Engineer: A phenylalanine is the only aromatic residue in this helical site on a MazG-like family protein from a Syntrophomonadaceae bacterium. We start with a 70-residue minibinder.

Target: MNKSNNDVFAANLRVSEALKAELVEALSDLFKATLKNDHTKTCDSLATIITITYILGRKMGIDFTTLDYLANQKLQAGIMESDEEDQWFDDMRYLMLYLDNRKRG

Starting binder: MSSSSFSKSFSFKDLFSLLEAITDGKSPKVQKIIRDFVKKYKEQGTVTAQEVADFLDDVKDAMLEAAEKL

Computed backbone of the complex, before any changes:
């Protein structure tokens, strides 16, 4: 009558594995794009990585808001462990502010 | 320096650990590709960004091949 639970489970597993392979491909594309100084492809690869990461998290039972919260905690820890002269310090602080604003908006 | 929950430097050990977690270590072909690249890196002491991109393409192809069999 309807699909069995095993059929649905197998289909979901197959989609999840394909998304993982696409994540690896986007990483490869990022390395290639930065070698060529191709700004458009660099942006596309980064956006793809972000999108796939959120969708994979969701398929694994991790809410988008939980993932954002954990990313903010990692940024806070990184900022606390950084010297203000580190090149990452301002980047981490600006990203944390951006994510905070996104939650409000 | 002190340990950190957010690393300021990325090592190839982190990349290999990520790939292992993503694949669950279930594809013998993916595992062989990773092992061969780790051996190459240890022998050379460094790898180029092009070599990393080629390695990631090989891993992606092997992952897609394995996923077709699920």
């Amino acid at each position: 009558m309807n699909k069995s639970n095993n059929d649905v489970f197998a289909a979901n597993l197959r989609v999840s594995e394909a998304l993982k392979a696409e994540l690896v491909e986007a990483l490869s594309d990022l390395f290639k794009a930065t070698l060529k100084n191709d700004h458009t492809k660099t942006c596309d690869s980064l956006a793809t990585i972000i999108t796939i990461t959120y969708i994979l998290g969701r398929k694994m039972g991790i809410d988008f808001t939980t993932l954002d919260y954990l990313a903010n905690q990692k940024l806070q820890a990184g900022i606390m462990e950084s010297d203000e002269e580190d090149q990452w310090f301002d980047d981490m602080r600006y990203l944390m502010l951006y994510l905070d604003n996104r939650k409000r908006g | 320096m002190s340990s950190s929950s957010f690393s300021k430097s990325f090592s190839f050990k982190d990349l290999f650990s990520l790939l292992e977690a993503i694949t669950d270590g279930k594809s013998p072909k993916v595992q062989k590709i990773i092992r061969d690249f780790v051996k190459k890196y240890k022998e050379q002491g460094t790898v180029t960004a092009q070599e990393v991109a080629d390695f990631l393409d090989d891993v992606k192809d092997a992952m897609l091949e394995a996923a077709e069999k699920l």

Analyst: That is the target's F31, and the binder lays its third helix along the site. Every structure and binding change here is a computed prediction, not an observation. Each design is compared with the template, the best so far. Edited residues are the binder's, and their partners are the target's.

Engineer: K8 forms a salt bridge with D86, D57 bonds to S28 and K32, and E68 grazes R14. Do K8L, D57S and E68D together strengthen, weaken or preserve binding?

Analyst: Weaken it, by this estimate. No reliable pose emerges. Removing the charges behind the salt bridges may be responsible, but the edits are not separated.

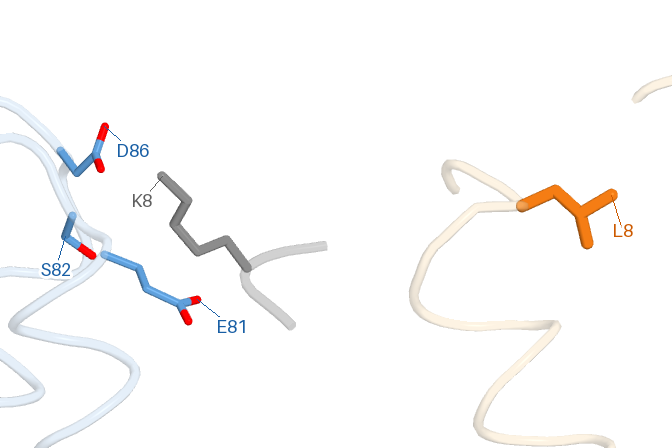
K8L, overlaid on the earlier pose near E81, S82 and D86, with the old side chain gray, the new orange and target residues blue. Here and below, any dashes link polar atoms that lie close in one sampled model; the discussion ignores those that don't recur across predictions.

Engineer: Q50 rests on L35, L56 packs against V24, L27, S28 and F31, and E68 skims R14. Would Q50P, L56I and E68K be preferred over the template?

Analyst: No, the template is predicted to bind better, and the variant's placement is uncertain. Proline could disturb the helix, although either other edit might contribute.

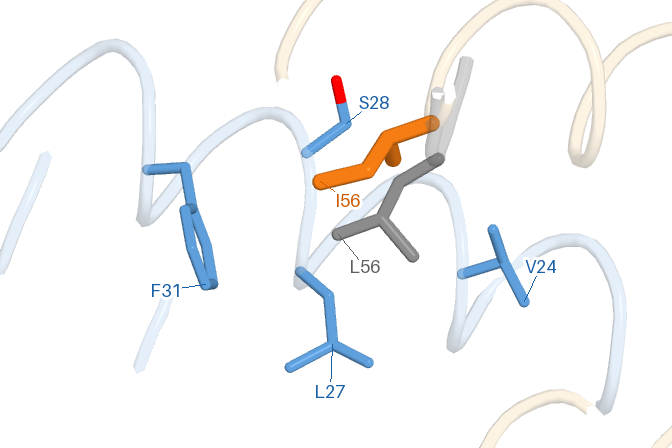
L56I beside target residues V24, L27, S28 and F31.

Engineer: L64 contacts A21. Does L64R retain, exceed or fall short of the template's binding?

Analyst: It is predicted to fall short. With no dependable pose, contacts cannot explain why arginine fares worse in this background.

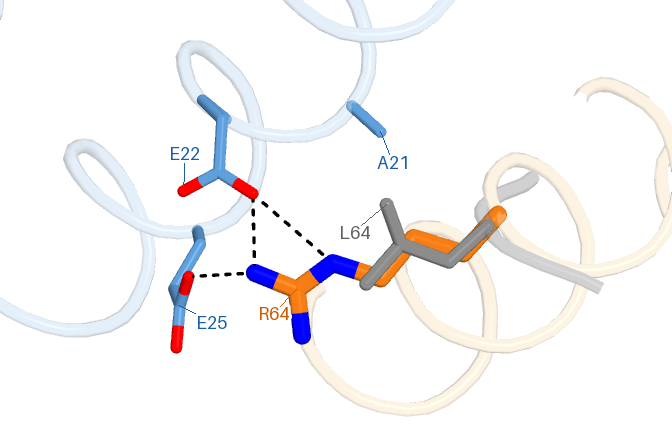
L64R with the target's A21, E22 and E25.

Engineer: A67, late in the third helix, touches E17. True or false: A67I makes a weaker binder.

Analyst: False, predicted binding becomes far stronger. I67 reaches R14 and A18 as well as E17. The larger hydrophobic side chain probably fills space that alanine leaves open, covering the nonpolar stems of the charged residues. This becomes the template.

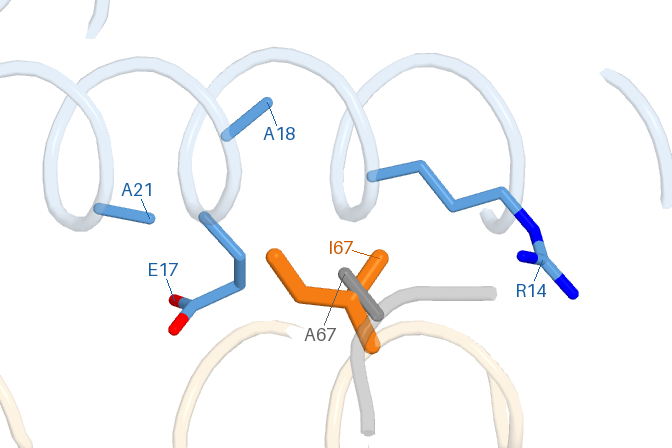
A67I among target residues R14, E17, A18 and A21.

Engineer: L18, in the first helix, brushes L27, L56 lies against the patch from V24 to F31, and D57 holds S28 and K32. Should L18V, L56I and D57L bind worse?

Analyst: Yes, far worse in the prediction, with no settled pose. D57L gives up hydrogen bonding and charge while L56I reshapes a central contact, so the cost may be shared.

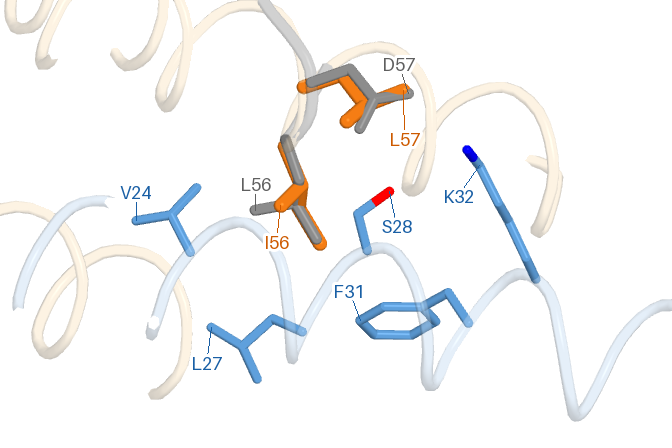
L56I and D57L facing the target's V24, L27, S28, F31 and K32.

Engineer: In this template, K8 pairs with D86 and makes a backbone hydrogen bond to W88. D57 and E68 keep their earlier partners. Are K8R, D57N and E68D likely to hurt?

Analyst: Yes, the model expects them to. R8 only grazes W88, N57 barely meets S28, and D68 has no stable contact. Losing the bridges to D86 and K32 is a plausible cause, so even similar side chains may not substitute here.

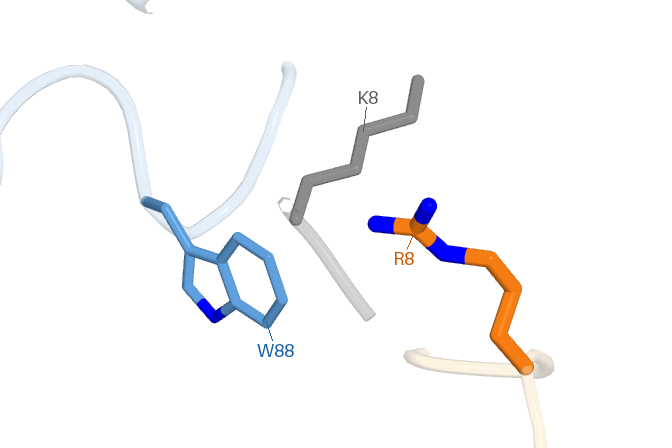
K8R near the target's W88, with the old binder overlaid on the new pose.

Engineer: Q50 touches L35, M63 covers K20, A21 and V24, and I67 spans R14, E17 and A18. What is your estimate for Q50Y, M63R and I67L?

Analyst: They weaken predicted binding greatly and leave the pose unresolved. Arginine may sit poorly on a greasy patch beside the target's positive K20, but no edit is isolated.

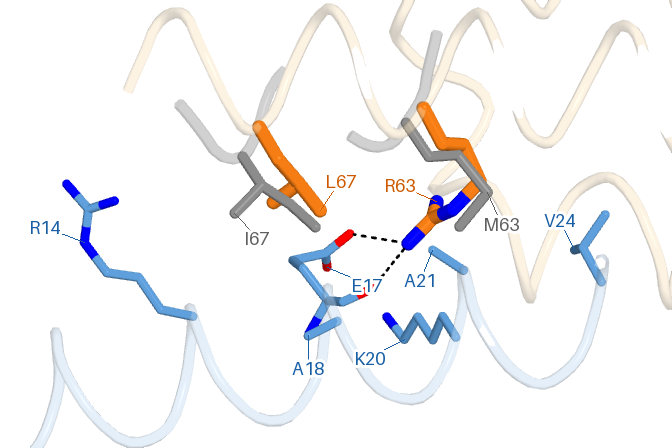
M63R and I67L with target residues R14, E17, A18, K20, A21 and V24.

Engineer: K60 lies against A21, V24 and E25. Would K60R be preferred?

Analyst: No, neither is predicted to bind better. R60 gains a salt bridge with E25 and keeps V24 but loses A21, perhaps an even trade. The template keeps lysine.

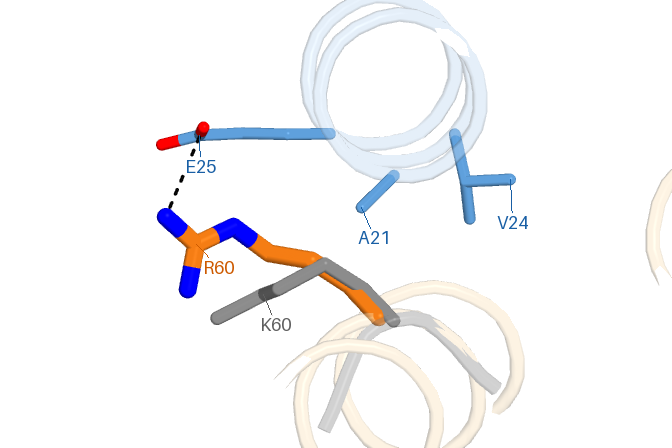
K60R beside the target's A21, V24 and E25.

Engineer: The binder's I22, in the first helix, packs against K20 and makes a backbone hydrogen bond to it. Does I22V retain the template's binding?

Analyst: It falls short in the prediction. V22 still touches K20, but the hydrogen bond disappears. The smaller side chain may let this helix settle differently.

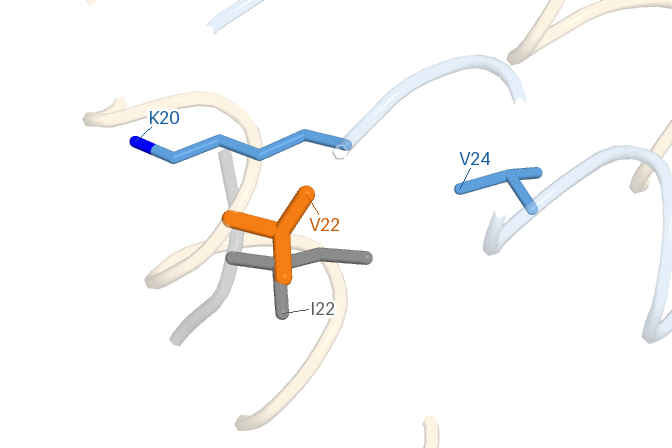
I22V near target residues K20 and V24.

Engineer: L56 nestles among V24, L27, S28 and F31. True or false: L56I alone weakens binding.

Analyst: True, it is predicted to be much weaker, with no credible pose. Isoleucine matches leucine in size but branches nearer the backbone, so shape probably matters here. This edit could account for the earlier losses that include it.

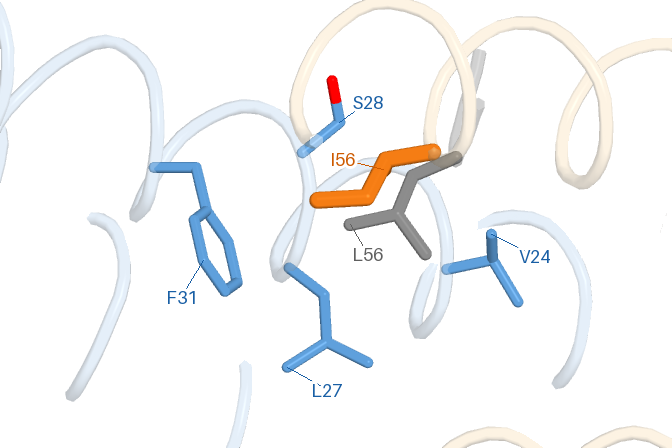
L56I, overlaid on the earlier pose, with the target's V24, L27, S28 and F31.

Engineer: L56 occupies that same patch, K60 lies over A21, V24 and E25, and I67 meets R14, E17 and A18. Should L56H, K60M and I67Y bind worse?

Analyst: Yes, the computed loss is large and the pose unclear. Polar histidine may suit the hydrophobic patch badly, and tyrosine could crowd position 67, though their effects cannot be separated.

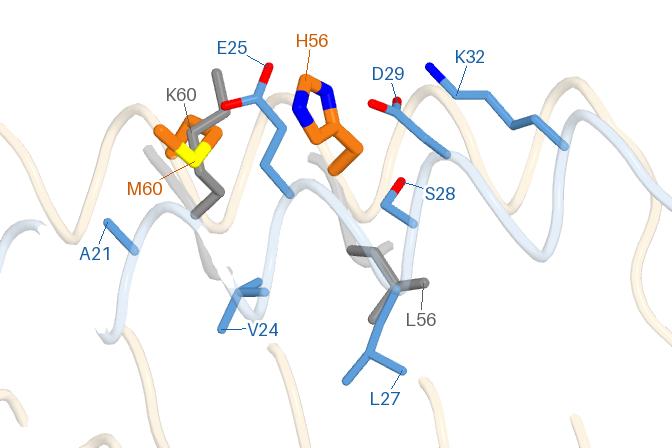
L56H and K60M near target residues A21, V24, E25, L27, S28, D29 and K32.

Engineer: S7, in a loop, skims W88, L18 brushes L27, and Q50 rests on L35. Are S7N, L18I and Q50R likely to hurt?

Analyst: Yes, they are expected to. N7 and I18 make no lasting contact, and R50 hardly reaches L35. Small losses around the rim may add up.

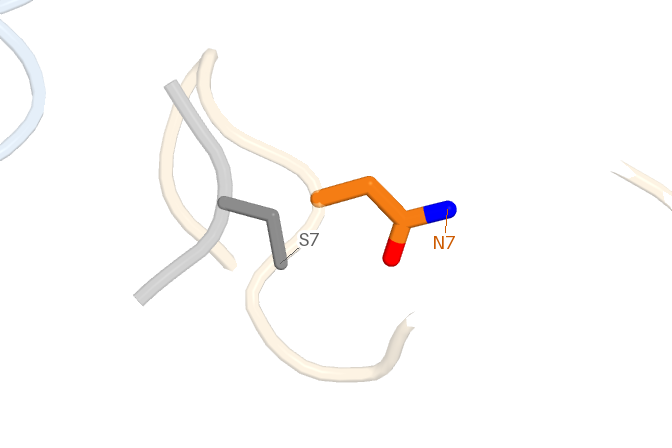
S7N, with no target residue close enough to draw.

Engineer: S3 and K26 are loop residues without steady target contacts, and L64 touches A21. Do S3N, K26S and L64R strengthen, weaken or preserve binding?

Analyst: Strengthen it, by this estimate, and all three enter the template. N3 and S26 make no steady contacts, while R64 forms salt bridges with the target's E22 and E25. Elsewhere, the binder's F12 meets F31, K60 trades A21 for a bridge to E25, and L70 releases R14. Charge pairing may help, but L64R alone fares worse in the starting binder, so any benefit seems to depend on I67 or the loop edits.

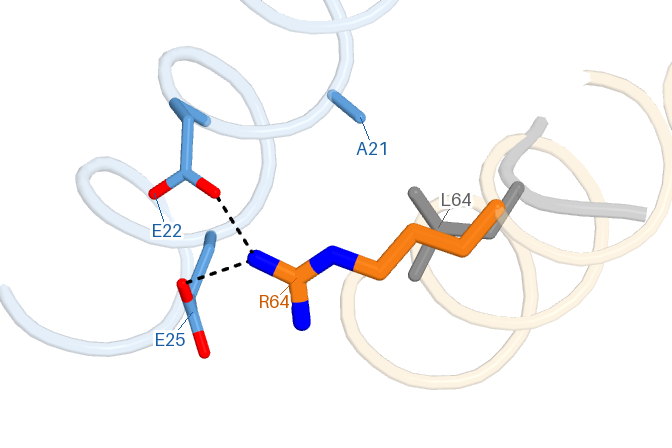
L64R alongside the target's A21, E22 and E25.

Engineer: M1 has no steady partner, A49 touches L35, and K60 packs against V24 and pairs with E25. Would M1N, A49I and K60R be preferred?

Analyst: Yes, this design is predicted to bind better and becomes the template. I49 reaches F31 as well as L35, R60 keeps E25 but leaves V24, and N1 stays free. The binder's L70 also regains R14. Since K60R is neutral in an earlier template, added hydrophobic packing at 49 is a plausible explanation, though not an isolated one.

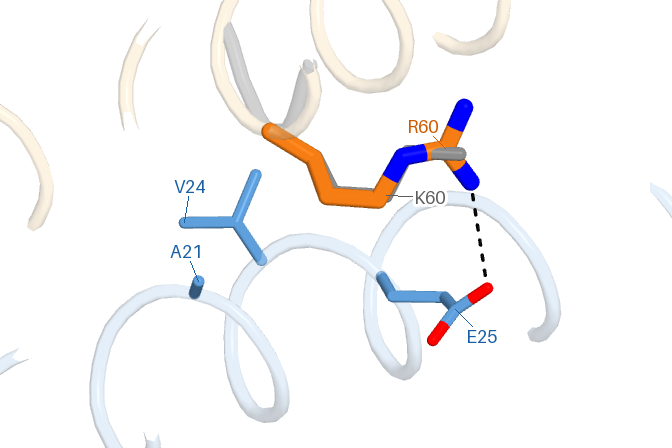
K60R with target residues A21, V24 and E25.

Engineer: Q50 contacts L35, A53 touches K32 and makes a backbone hydrogen bond to S28, and R64 pairs with E22 and E25. Do Q50R, A53R and R64Q retain the template's binding?

Analyst: They fall short in the model. R53 keeps alanine's contacts, but R50 barely reaches L35 and Q64 only brushes A21. Lost salt bridges and extra positive charge near the target's K32 could both contribute.

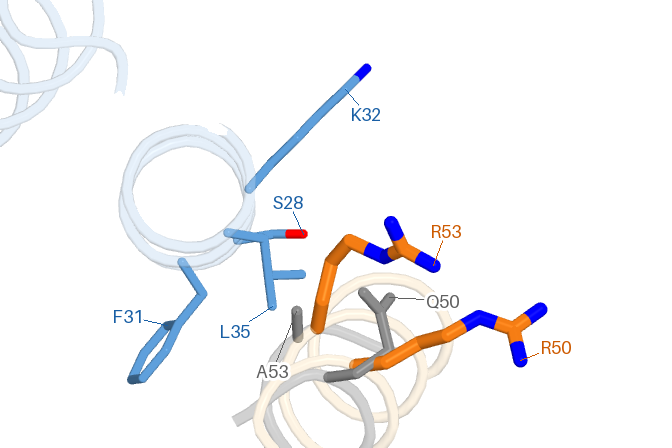
A53R and Q50R near the target's S28, F31, K32 and L35.

Engineer: The binder's I22 still packs against and bonds to K20. True or false: I22L weakens binding.

Analyst: False, predicted binding barely shifts. L22 contacts L23 instead of K20. That new packing may offset the lost hydrogen bond, compensation that valine lacks. The template keeps isoleucine.

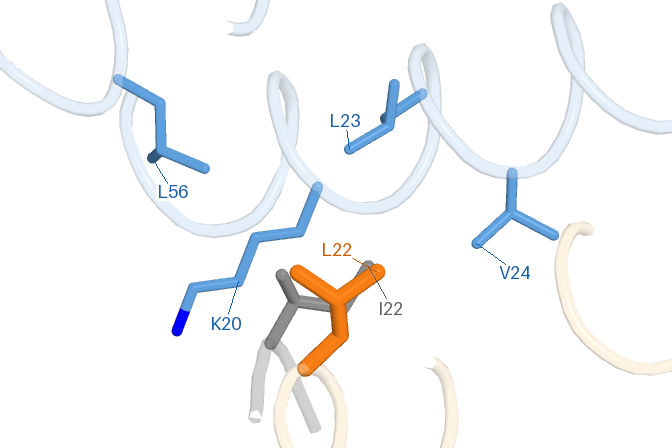
I22L among target residues K20, L23, V24 and L56.

Engineer: Which design comes out best overall?

Analyst: The one carrying M1N, S3N, K26S, A49I, K60R, L64R and A67I. It has a confidently modelled interface and is predicted to bind far better than the start.

Final binder: NSNSSFSKSFSFKDLFSLLEAITDGSSPKVQKIIRDFVKKYKEQGTVTIQEVADFLDDVRDAMREAIEKL

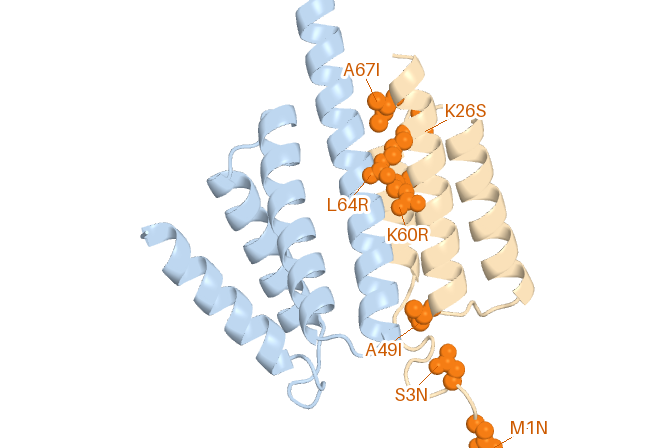
The final complex, with the target pale blue, the binder pale orange and side chains that differ from the start as orange spheres.

Engineer: So what does this target want from a binder?

Analyst: The predictions favor a helix with leucine at 56 against the target's V24, L27 and F31, and isoleucine at 67 over R14, E17 and A18. The binder's F12, L15, I49 and V52 surround F31, while its V59 and M63 cover V24. Position 22 accepts isoleucine or leucine.

Charge complements that packing in the best model: aspartate at 57 for the target's S28 and K32, lysine or arginine at 60 for E25, and, in the right background, arginine at 64 for E22 and E25. The predictions argue against isoleucine at 56 and valine at 22. Replacing the binder's Q50, D57 or M63 also looks risky, though that evidence comes only from combined edits.